# Designing a nanobody against a Melioribacter surface-adhesin protein E-like protein

The target is the surface-adhesin protein E-like domain-containing protein from Melioribacter.

Target sequence, possibly one domain of the protein: MLILVYIIQIILPLFQSDSENWVPVENYREGKLYVDASSLKKFDDDYYVWVLEEHDPPVKIESIDKKIYKTKTYFVINKPSKRYSIIQIIFYDINNNVLKSYSYNISEQVKYTSPILEGSKIESVMIQCIMLTDVRKPTNN

Starting nanobody, numbered sequentially rather than by an antibody scheme: EVQLVESGGGLVQTGDSLRLSCAASGSTREFLEMAWFRQAPGKQRELVARVLLLGSTEYADFAKVRFTISRDTAKQTVYLQMSSLRPEDTAVYYCAVAGIPYDYWGQGTQVTVSS

Every structure and effect on binding described here is a model's prediction, plausible perhaps, but never measured.

## Trial 1: E to Y at position 58, Y to F at position 59

Replacing E58 with Y and Y59 with F, both in the binder's CDR2, is predicted to destabilize the complex greatly. Both original residues graze target L117, and E58 also skims target S120 and K121. The model cannot place the variant reliably, so there are no new contacts to compare. An aromatic ring at 58 may fit this edge poorly, but either replacement could be responsible. The starting design stays.

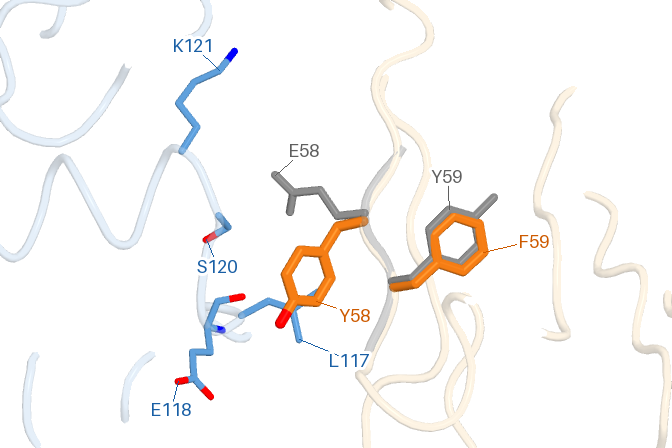
E to Y at 58 and Y to F at 59, laid onto the earlier pose, with old side chains gray, new ones orange, and target L117, E118, S120 and K121 blue. These views use one predicted model apiece and draw its polar contacts as dashes; the text counts only contacts that most of the models share.

## Trial 2: A to N at position 98

With A to N at position 98 in CDR3, the nanobody is about as likely to bind as before, by the model. Neither side chain makes lasting contact with the target, which probably explains the indifference. A98 is retained.

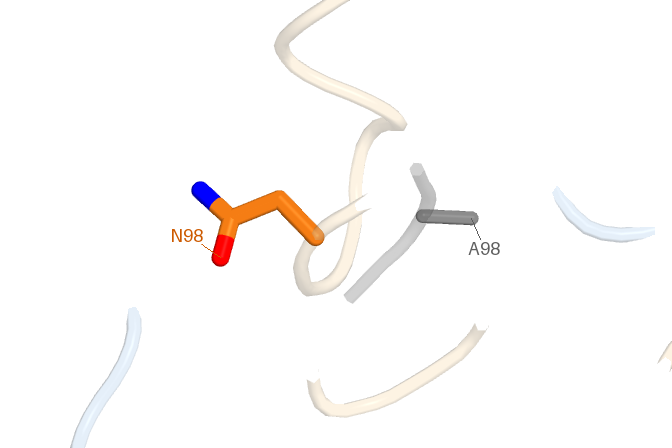
A to N at 98, with the old binder laid onto the new pose and no target residue close enough to draw.

## Trial 3: R to Y at position 50, P to D at position 101

R to Y at position 50 in CDR2, paired with P to D at position 101 in CDR3, is predicted to destabilize the complex. Binder R50 hydrogen-bonds to the backbone of target P115, whereas tyrosine packs against and hydrogen-bonds to target Y84. Position 101 touches the target only lightly either way.

Elsewhere, binder L53 gains packing with target Y102, but binder F37 and D103 lose theirs with target P115 and T113, respectively. A looser hold around P115 may outweigh the gains. Neither replacement is kept.

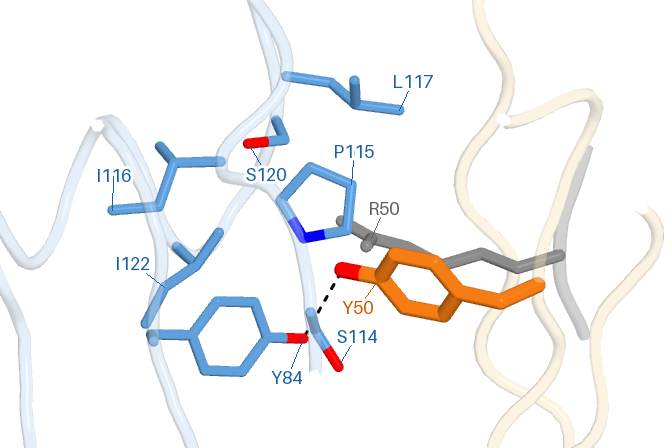
R to Y at 50, among target residues including Y84, S114 and P115.

## Trial 4: E to F at position 30

A single CDR1 replacement, E to F at position 30, makes the design far less likely to bind, by the model. Binder E30 has no consistent partner on the target, and the variant has no dependable pose, so contacts do not explain the result. The glutamate stays.

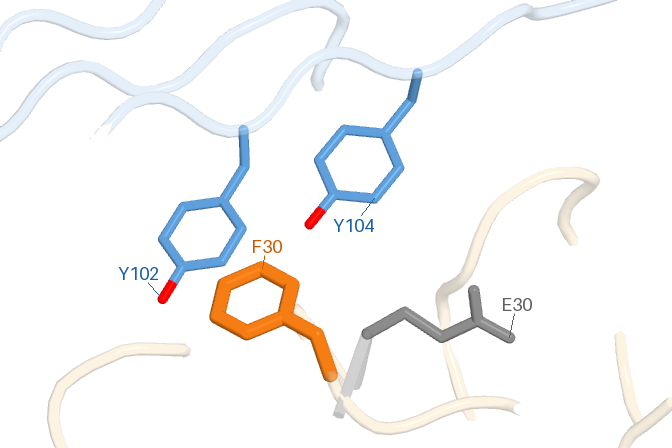
E to F at 30, laid onto the earlier pose near target Y102 and Y104.

## Trial 5: E to T at position 33, E to Y at position 58

Strong destabilization is predicted for E to T at position 33 together with E to Y at position 58. Binder E33, in CDR1, hydrogen-bonds to target Y84 and S114, which the shorter threonine might not reach. The variant's placement is too uncertain to check this. It also shares Y58 with trial 1, so the loss cannot be pinned on position 33. Both replacements are dropped.

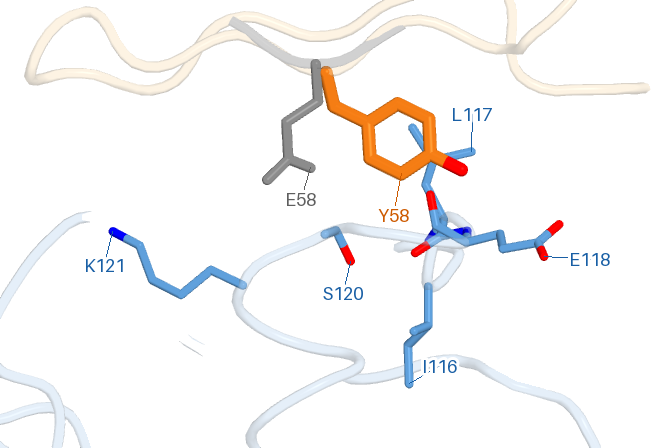
E to Y at 58, laid onto the earlier pose beside target residues including L117, S120 and K121.

## Trial 6: L to I at position 53, D to R at position 103

L to I at position 53 in CDR2 and D to R at position 103 in CDR3 are predicted to stabilize the complex greatly. Binder L53 rests against target F91. Isoleucine, which branches closer to the backbone, keeps that contact and adds target I61 and Y102. At 103, aspartate's packing against target T113 gives way to a hydrogen bond from the longer arginine to the backbone of target N105.

A closer fit to the hydrophobic patch and the new bond could both contribute. This becomes the best design so far.

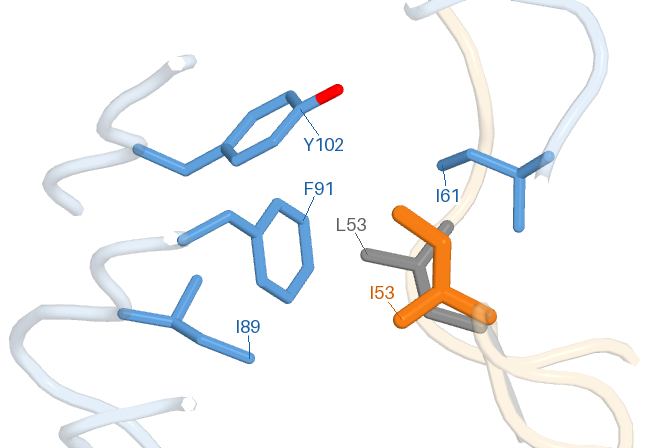
L to I at 53, with target I61, I89, F91 and Y102.

## Trial 7: R to P at position 29, Y to R at position 59

Predicted stability is about unchanged by R to P at position 29 in CDR1 and Y to R at position 59 in CDR2. Proline gives up a faint contact with target Y102, while position 59 brushes target L117 with either side chain. Binder P101 picks up packing against target I106, to no evident net benefit. The trial 6 design carries on.

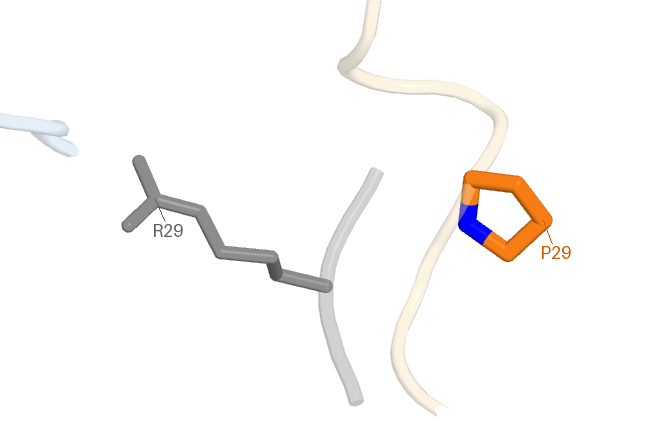
R to P at 29, with the old binder laid onto the new pose and no target residue near enough to show.

## Trial 8: E to F at position 58, Y to R at position 102

The binder carrying E to F at position 58 and Y to R at position 102 is much less likely to bind, by the model. In the best design so far, binder E58 packs against target S120, and the binder's Y102, in CDR3, skims target T113, S114 and P115. No trustworthy pose emerges for the variant. As in trials 1 and 5, an aromatic ring at 58 is a suspect, though it is not tested alone. The pair is discarded.

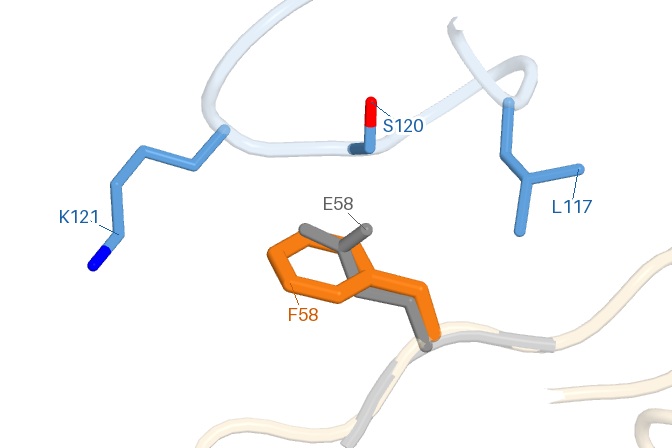
E to F at 58, laid onto the earlier pose with target L117, S120 and K121.

## Trial 9: R to K at position 50, G to L at position 99

Combining R to K at position 50 with G to L at position 99 is predicted to destabilize the complex severely. Binder R50 now packs against target Y84 as well as bonding to the backbone of target P115. Lysine keeps the charge but trades both contacts for a hydrogen bond to Y84.

In CDR3, position 99 grazes target Y104 before and after. Binder I100 gains packing with that tyrosine, while binder I53 loses target F91. The missing P115 bond echoes trial 3, although replacing a flexible glycine could also strain the loop. Neither change is adopted.

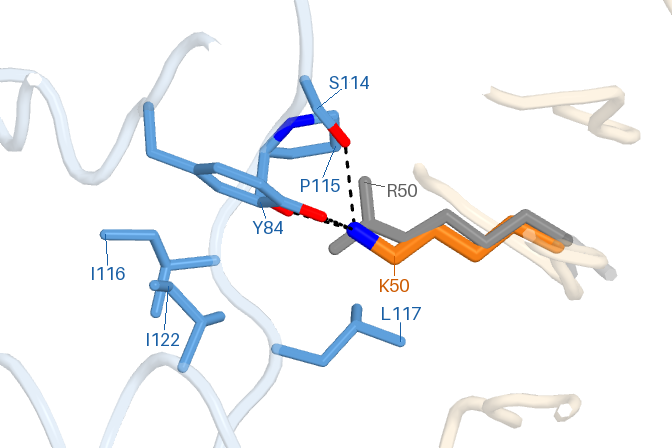
R to K at 50, with target residues including Y84, P115 and L117.

## Trial 10: L to Y at position 32

L to Y at position 32 in CDR1 makes the design more likely to bind, by the model. Leucine lies against target I86, I89 and Y104. Tyrosine gives up I89, keeps the other contacts and adds a hydrogen bond to the I86 backbone. The site seems to suit a ring that covers hydrophobic surface while offering a hydroxyl to the main chain.

Elsewhere, binder Y102 gains packing with target Q109, and binder I53 loses target I61. Y32 joins I53 and R103 in the best design so far.

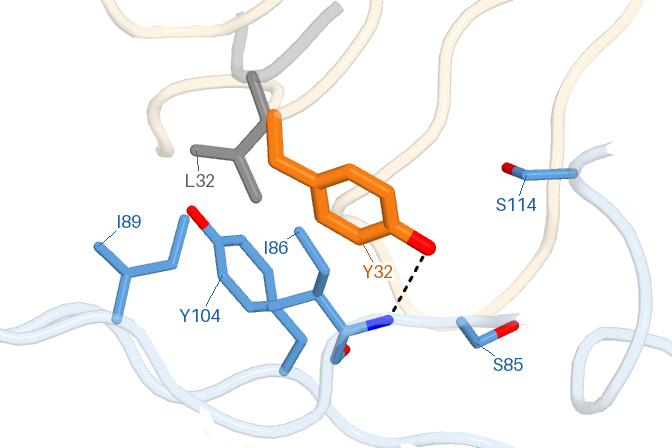
L to Y at 32, with target S85, I86, I89, Y104 and S114.

## Trial 11: Y to R at position 59

On its own, Y to R at position 59 leaves predicted stability essentially where it was. Both side chains only brush target L117, suggesting a tolerant spot on the rim. Binder E33 regains a hydrogen bond to target Y84 without shifting the outcome, and Y59 stays.

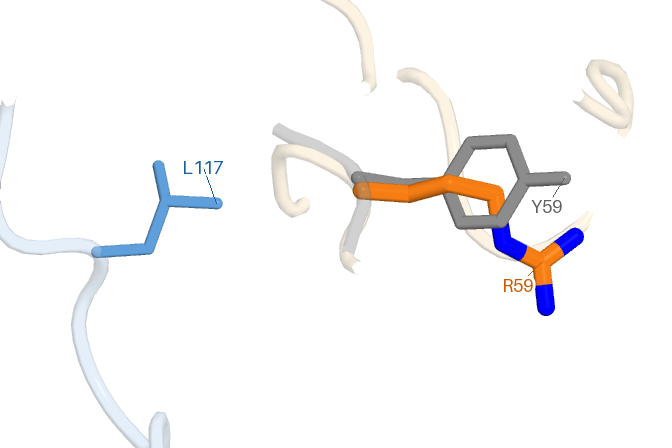
Y to R at 59, beside target L117.

## Trial 12: E to Y at position 33, Y to R at position 59

By the model, binding is about equally likely with E to Y at position 33 and Y to R at position 59. Binder Y33 preserves glutamate's hydrogen bond to target S114 and also packs against it, while R59 again skims target L117.

Binder Y32 shifts its packing from target Y104 to F75 and Y84, and binder R29 takes up Y104. Binder Y102 loses target Q109, and binder R103 loses a hydrogen bond to target S114. Gains and losses may simply cancel, and the trial 10 design remains.

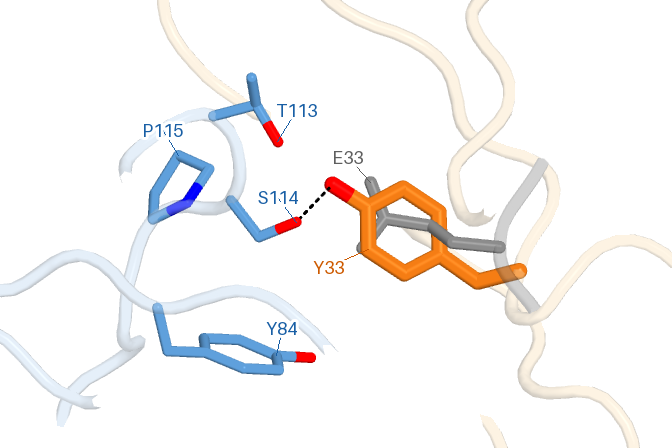
E to Y at 33, with target Y84, T113, S114 and P115.

## Trial 13: Y to F at position 32, L to T at position 54

Y to F at position 32 and L to T at position 54 are predicted to destabilize the complex sharply. Lacking the hydroxyl, binder F32 loses both the bond and the packing with target I86, and lies against target I89, Y102 and Y104. In CDR2, L54 covers target V59, I61 and F91, but the smaller, more polar threonine retains only V59. Binder I53 also loses target Y102. The missing bond, the thinner hydrophobic cover or both could be to blame, and neither replacement is kept.

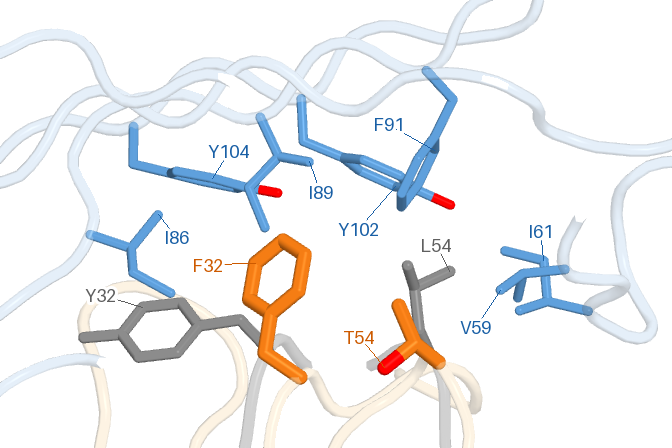
Y to F at 32 and L to T at 54, with target residues including V59, I61, I86 and F91.

## Trial 14: I to V at position 100, Y to R at position 102

Two CDR3 replacements, I to V at position 100 and Y to R at position 102, are predicted to stabilize the complex. Binder I100 grazes target Y104 and V110, while valine grazes N105 and V110. Binder Y102 packs against target Q109, whereas arginine only skims V110.

Between them, the backbone of binder P101 gains a hydrogen bond to target S107, although bonds from binder T73 to target E62 and binder R103 to target S114 disappear. The loop may sit more comfortably, but contacts alone do not settle why. Both replacements are carried forward. Since R102 is tolerated here, F58 looks the likelier culprit in trial 8.

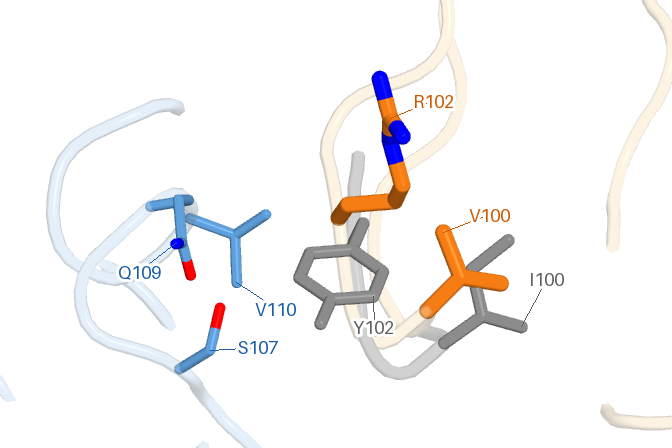
I to V at 100 and Y to R at 102, with target S107, Q109 and V110.

## Trial 15: Y to K at position 32, L to P at position 52

With Y to K at position 32 and L to P at position 52, binding becomes far less likely, by the model. Binder Y32 packs against target S85, I86 and Y104 and bonds to the I86 backbone, while binder L52 lightly touches target Y84. The variant cannot be placed with confidence. A charged, flexible lysine is probably a poor substitute for the ring, and proline may distort CDR2. Both are rejected.

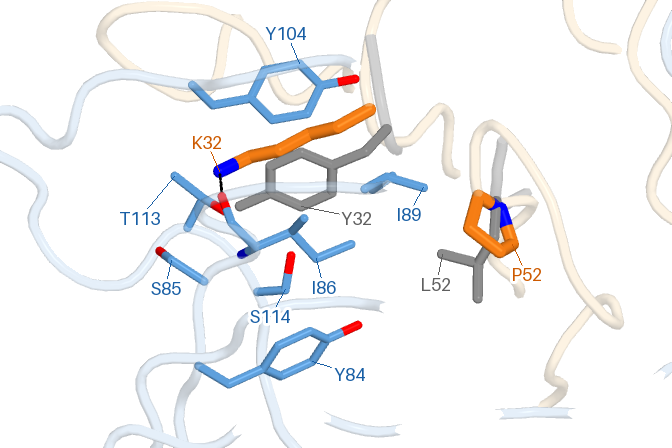
Y to K at 32 and L to P at 52, laid onto the earlier pose near target residues including Y84, S85, I86 and Y104.

## The final design and what the target wants

The best design overall comes from trial 14: EVQLVESGGGLVQTGDSLRLSCAASGSTREFYEMAWFRQAPGKQRELVARVLILGSTEYADFAKVRFTISRDTAKQTVYLQMSSLRPEDTAVYYCAVAGVPRRYWGQGTQVTVSS

It carries L to Y at 32, L to I at 53, I to V at 100, Y to R at 102 and D to R at 103. By the model, it is far more likely to bind than the starting nanobody, and its interface is predicted with confidence.

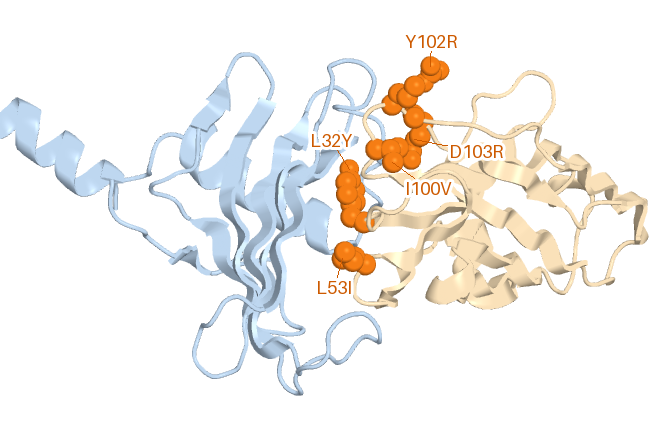
The final complex, with the target pale blue, the binder pale orange and side chains that differ from the start as orange spheres.

The predictions favor branched hydrophobic side chains at binder positions 53 and 54, where isoleucine and leucine together cover target V59, I61, I89, F91 and Y102. At binder position 32 they favor tyrosine, which combines packing with a bond to the backbone of target I86 and is the only gain traced to a single replacement.

Around target P115, the favored arrangement has hydrophobic framework residues F37 and L47 supplying packing and binder R50 bonding to the backbone. Binder position 33 appears to suit a side chain that can hydrogen-bond to target S114, whether glutamate or tyrosine. In CDR3, the favored combination is V100, P101, R102 and R103, with the proline's backbone bonding to target S107.

The predictions argue against phenylalanine at binder position 30, where the final design's glutamate packs against target Y102. On the weaker evidence of paired replacements, they also discourage aromatic rings at 58, tyrosine or lysine at 50, threonine at 54, and giving up the tyrosine at 32.